Interviewer: Which surface of the target does this binder cover?

Designer: The target is a Pseudomonas protein containing a cysteine peptidase family C39 domain. A 66-residue minibinder lays two helices across its strands and loops, where hydrophobic side chains mix with lysines and arginines. All structures and binding effects here are computed, not measured.

Interviewer: The target sequence is: MADLSDGSANTIESGLVCLITLARYHGVAVSAEQLQHDHAAAGDRFSTGPLIRAFQQLGLKAKHRSVDPARLQHMPLPAIAVDTRGDYFIIARVEGEQVLVQDPHSRAPQALTLAELVVRWSRELILVRSDAQLPLGLSRFDSSSA

The starting binder, our first reference, is: MEEIKRRLAELFEIHLERYHRLMDRLFGDDPDDEEENRIVDLMAEEVAAMKRLQAAGKAVDEIERQ

Would you expect Val40Ala with Asp41Leu to destabilise the complex?

Designer: In binder helix 2, Val40 rests against target Arg71, His74 and Met75, while Asp41 forms a salt bridge with Arg71 and a hydrogen bond with His74. Yes, the complex is likely destabilised, severely. No reliable pose emerges. Lost packing, lost charge pairing or both could be responsible.

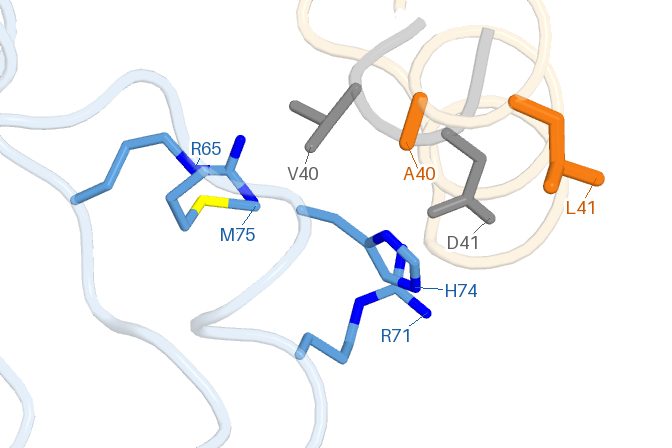
Val40Ala and Asp41Leu near target Arg71, His74 and Met75, with old side chains gray, new ones orange and target residues blue. These views use one predicted model apiece and draw its polar contacts as dashes; the text goes by what most predictions agree on, which may be fewer bonds.

Interviewer: True or false: Ala9Gly would boost affinity.

Designer: Ala9, in helix 1, touches target Phe141. False; predicted affinity stays level. Glycine only grazes that ring, suggesting the methyl group contributes little.

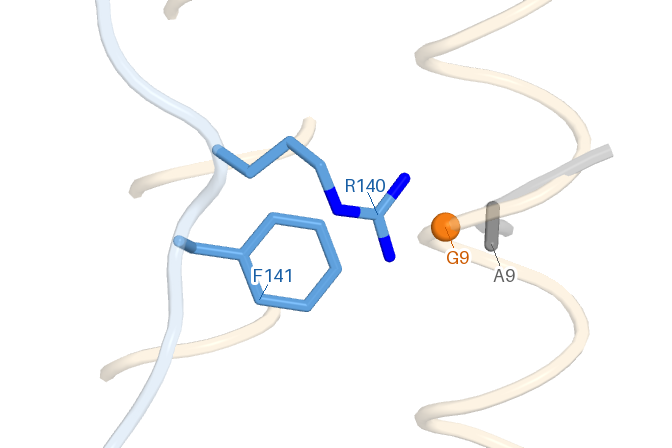
Ala9Gly near target Arg140 and Phe141.

Interviewer: Does a variant with Glu13Lys and Leu26Ala hold on more tightly?

Designer: In helix 1, Glu13 pairs with target Arg140, and Leu26's backbone hydrogen-bonds to target Lys63. Seemingly not; its modelled grip loosens. The backbone bond survives, but Lys13 finds no steady partner. Charge repulsion or the smaller side chain at 26 may be the cost.

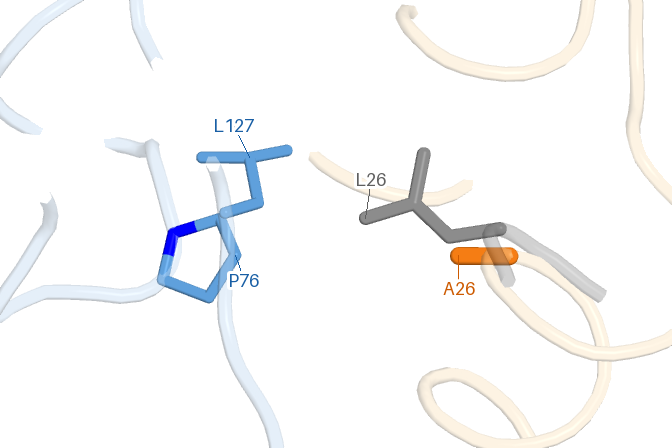
Leu26Ala near target Pro76 and Leu127.

Interviewer: If we introduce Asp41Asn, should the binder improve?

Designer: Asp41 engages target Arg71 and His74. No, expect a decline. Asparagine hydrogen-bonds to Arg71 but loses the salt bridge and the His74 bond. Its size is similar, so the negative charge probably matters.

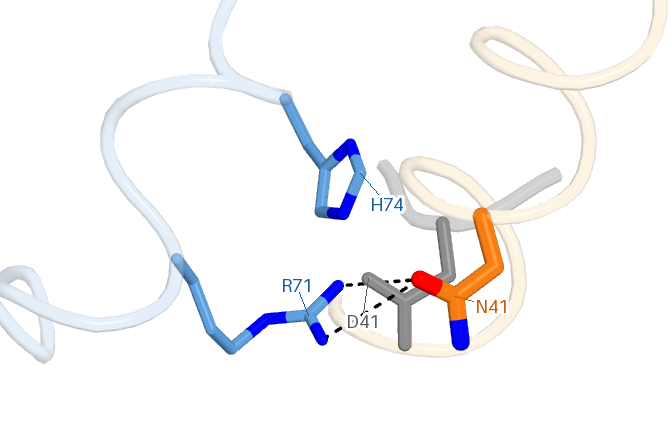
Asp41Asn near target Arg71 and His74.

Interviewer: Determine whether binding rises after Phe27Lys.

Designer: Phe27, ending helix 1, lies against target Lys61, Ala62, Lys63, Leu127, Val128 and Arg129. No, predicted binding falls sharply. The binder cannot be placed with confidence. Lysine plausibly suits neither the nonpolar patch nor its positive rim.

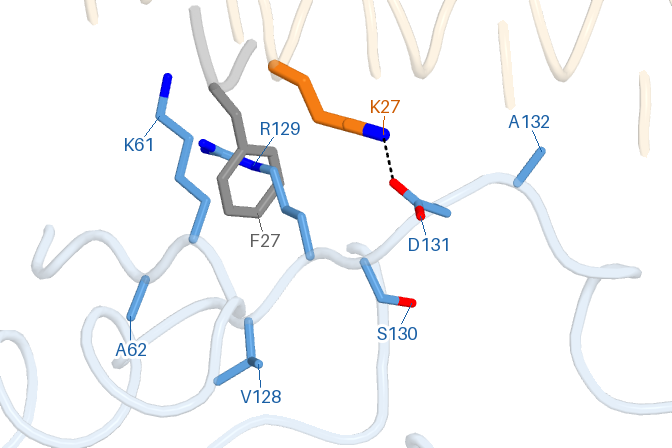
Phe27Lys near target Lys61, Ala62, Val128 and Arg129.

Interviewer: Would Glu13Val with Asp30Glu destabilise the complex?

Designer: Glu13 pairs with target Arg140, while Asp30, in the binder's loop, has no steady contact. No, stability likely stays the same. Neither replacement engages the target, so that salt bridge looks dispensable.

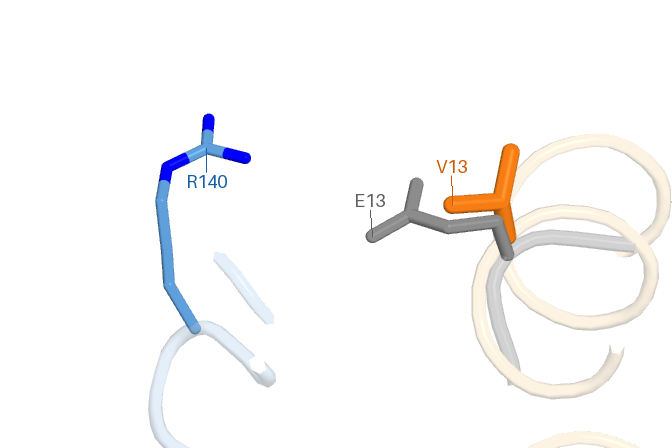
Glu13Val near target Arg140.

Interviewer: True or false: Phe27Tyr would boost affinity.

Designer: Phe27 covers the target strands around Ala62 and Leu127. False; predicted affinity drops steeply. There is no dependable pose to inspect, but the added hydroxyl may lack room or a bonding partner.

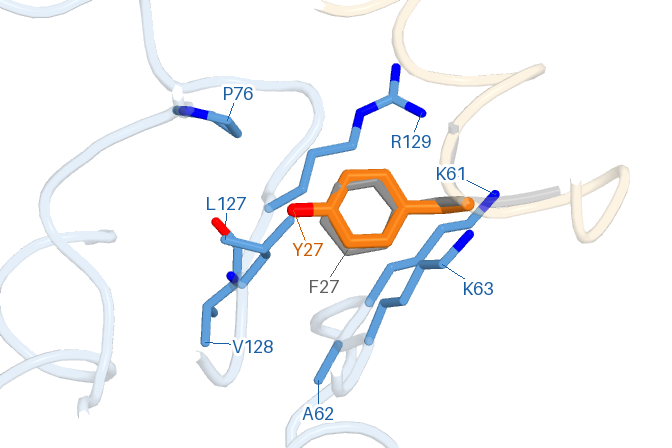
Phe27Tyr near target Ala62, Leu127 and Arg129.

Interviewer: Does the Pro31Ile variant hold on more tightly?

Designer: Pro31, in the loop, just brushes target Lys63. Seemingly yes; its predicted grip tightens, and it becomes the reference. Ile31 leans on target Arg65, binder Leu26 reaches target Leu127, and the backbone bond to Lys63 passes from binder Leu26 to Gly28. Replacing proline may let the loop settle while adding nonpolar contact.

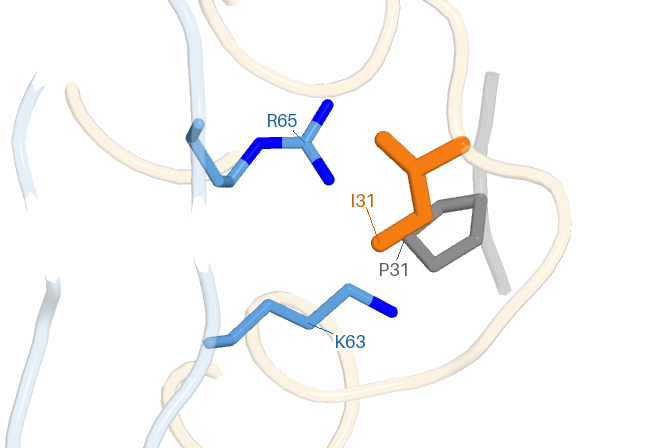
Pro31Ile near target Lys63 and Arg65.

Interviewer: If we introduce Met23Tyr, should we expect improvement?

Designer: Met23, in helix 1, nestles against target Pro76 and Arg129. No, expect a large decline. Tyrosine keeps both contacts and hydrogen-bonds to target Val128's backbone, yet binder Phe27 loses Val128 and binder Asp29 loses its salt bridge to target Lys63. The rigid ring may displace its neighbours.

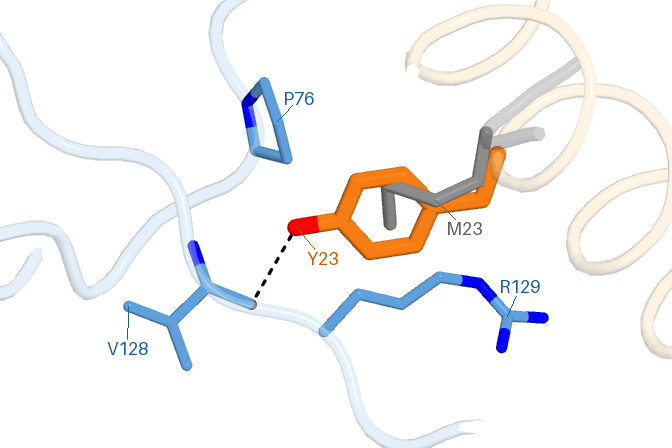
Met23Tyr near target Pro76, Val128 and Arg129.

Interviewer: Determine whether binding rises after Phe27Met with Gly57Asn.

Designer: Phe27 fills the strand patch, and Gly57, in helix 2, skims target Phe141. No, computed binding falls. Asn57 gains contact with Phe141, but Met27 gives up target Val128, Arg129 and a backbone bond to Lys63. Thinner coverage may be why, though either mutation could contribute.

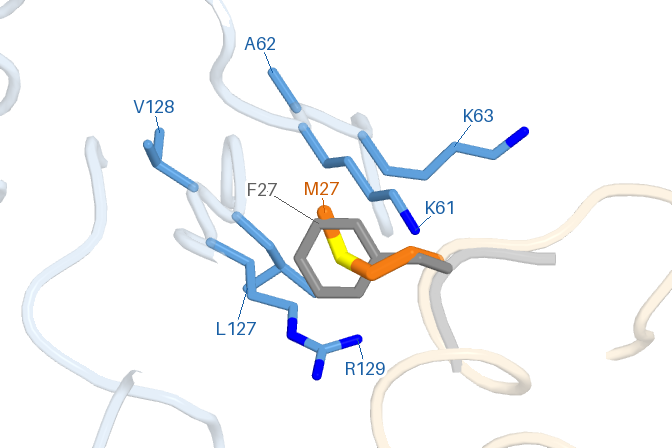
Phe27Met near target Lys63, Val128 and Arg129.

Interviewer: Would Ala9Gly destabilise the complex now that Ile31 is present?

Designer: Ala9 still meets target Phe141. No, stability likely stays the same. Glycine lightly touches target Phe141 and Ser143, and again the methyl appears optional.

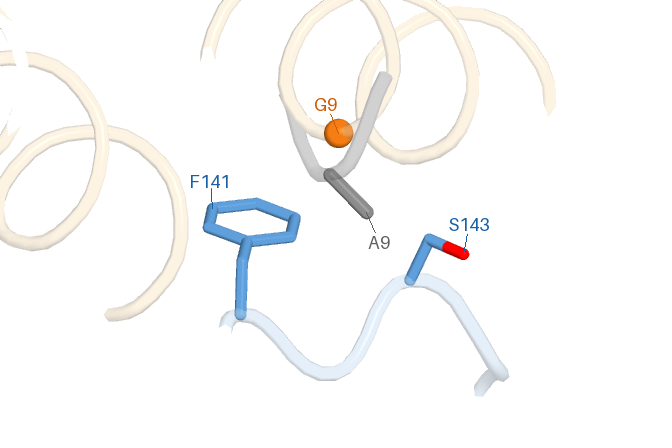
Ala9Gly near target Phe141 and Ser143.

Interviewer: True or false: Phe27Met with Asp61Glu would boost affinity.

Designer: Phe27 spans the strand patch, whereas binder Asp61, in helix 2, has no lasting contact. False; predicted affinity goes down. Glu61 stays unengaged, Met27 loses target Val128 and the backbone bond to Lys63, and binder Asp41 loses its bond to target His74. Methionine is the likelier cause, but this round does not isolate it.

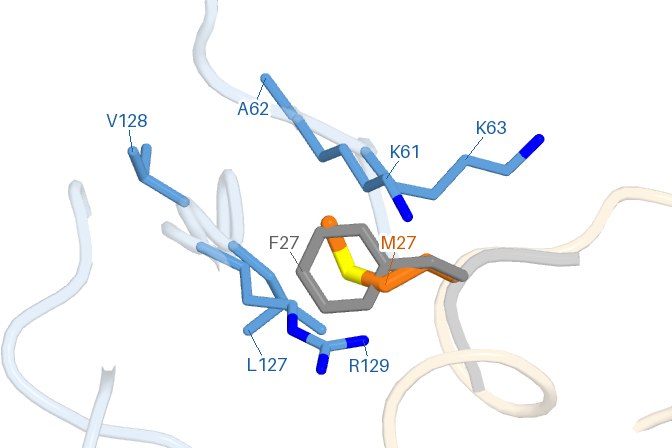
Phe27Met near target Lys63, Leu127 and Val128.

Interviewer: Does the Glu36Tyr variant hold on more tightly?

Designer: Glu36, in helix 2, lies along target Arg65. Seemingly not; its modelled grip loosens. Tyrosine adds contact with target Met75, but binder Leu26, Asp41 and Met43 lose contacts with target Leu127, His74 and Pro76, respectively. Its bulk may shift the binder.

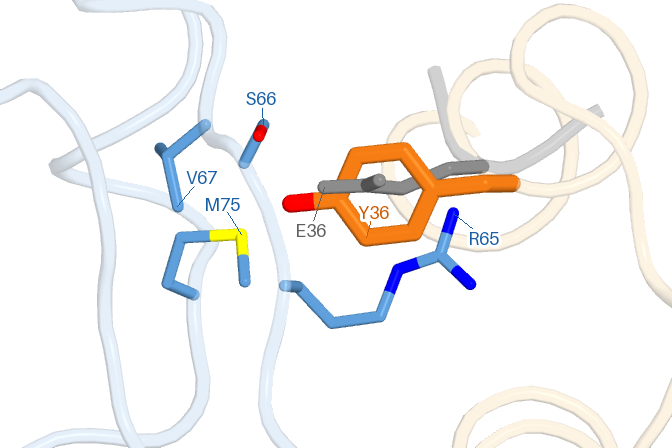
Glu36Tyr near target Arg65 and Met75.

Interviewer: If we introduce Met50Ile and Lys51Gln, should the binder improve?

Designer: Both helix 2 residues touch target Leu138, and Met50 also reaches target Pro135. No, expect a decline. Both replacements retain Leu138, but Ile50 misses Pro135, and the binder's loop loses contacts too. Methionine's reach may matter, though the mutations cannot be separated.

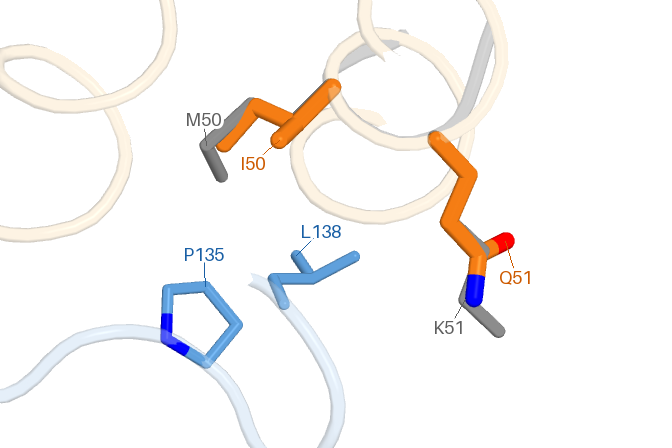
Met50Ile and Lys51Gln near target Pro135 and Leu138.

Interviewer: Determine whether binding rises after Phe27Asn.

Designer: Phe27 sits over target Ala62, Leu127 and their neighbours. No, predicted binding falls a long way. No trustworthy pose remains. A small polar amide probably cannot cover this nonpolar surface.

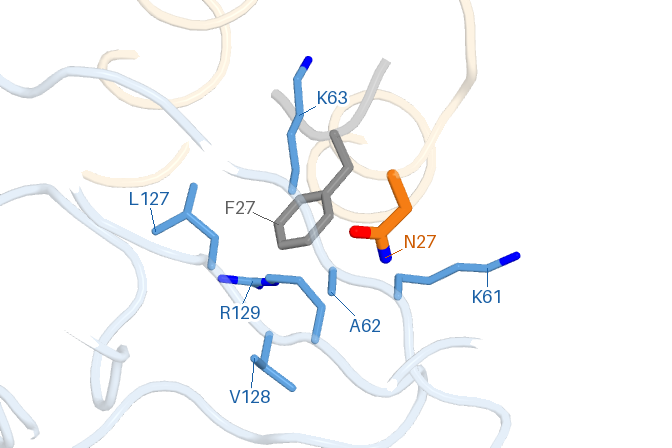
Phe27Asn near target Ala62, Leu127 and Val128.

Interviewer: Would Phe27Met with Glu36Gln destabilise the complex?

Designer: Phe27 occupies the strand patch, and Glu36 touches target Arg65. No, the complex is likely stabilised, and this becomes the reference. Met27 covers the patch apart from target Val128, while Gln36 keeps Arg65 and hydrogen-bonds to target Ser66's backbone. Since the other Phe27Met pairings fare worse, that bond may tip the balance, but neither mutation appears alone.

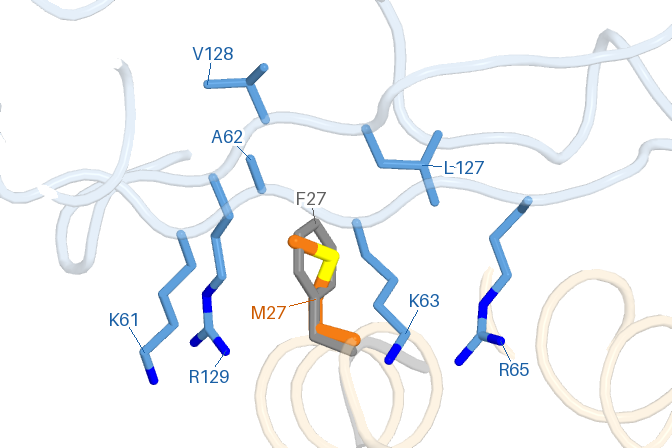
Phe27Met near target Lys63, Arg65, Leu127 and Arg129.

Interviewer: True or false: Gln54Glu would boost affinity.

Designer: Gln54, in helix 2, touches target Leu138 and hydrogen-bonds to target Ser139's backbone. False; predicted affinity stays level, and the reference stands. Glutamate preserves both contacts, so charge seems unimportant here.

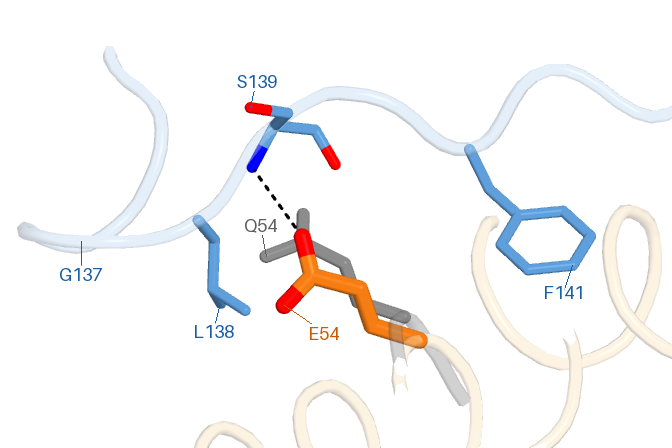
Gln54Glu near target Leu138 and Ser139.

Interviewer: Which design comes out best overall?

Designer: The one carrying Pro31Ile, Phe27Met and Glu36Gln, which is predicted to bind far better than the start. Its sequence is: MEEIKRRLAELFEIHLERYHRLMDRLMGDDIDDEEQNRIVDLMAEEVAAMKRLQAAGKAVDEIERQ

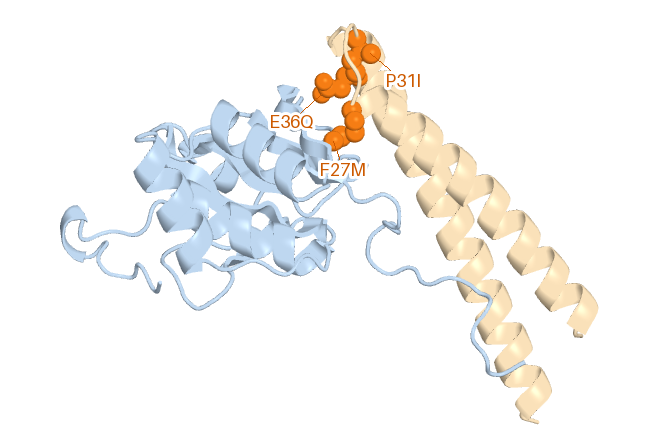
The final complex, with the target pale blue, the binder pale orange and the changed side chains as orange spheres.

Interviewer: What does this target want from a binder?

Designer: The predictions favor a nonpolar side chain at binder position 27, over target Ala62 and Leu127: phenylalanine, or methionine when accompanied by Gln36. They favor binder Met23 against target Pro76, binder Ile31 and Gln36 along target Arg65, and a negative Asp41, with Val40 beside it, facing target Arg71 and His74. Keeping binder Met50 and Lys51 against target Leu138 also looks preferable, while positions 9 and 54 tolerate the changes tried.

They disfavor lysine, asparagine or tyrosine at 27, tyrosine at 23 or 36, and removing the charge at 41. An added contact is no guarantee of better predicted binding when it comes at the expense of those around it.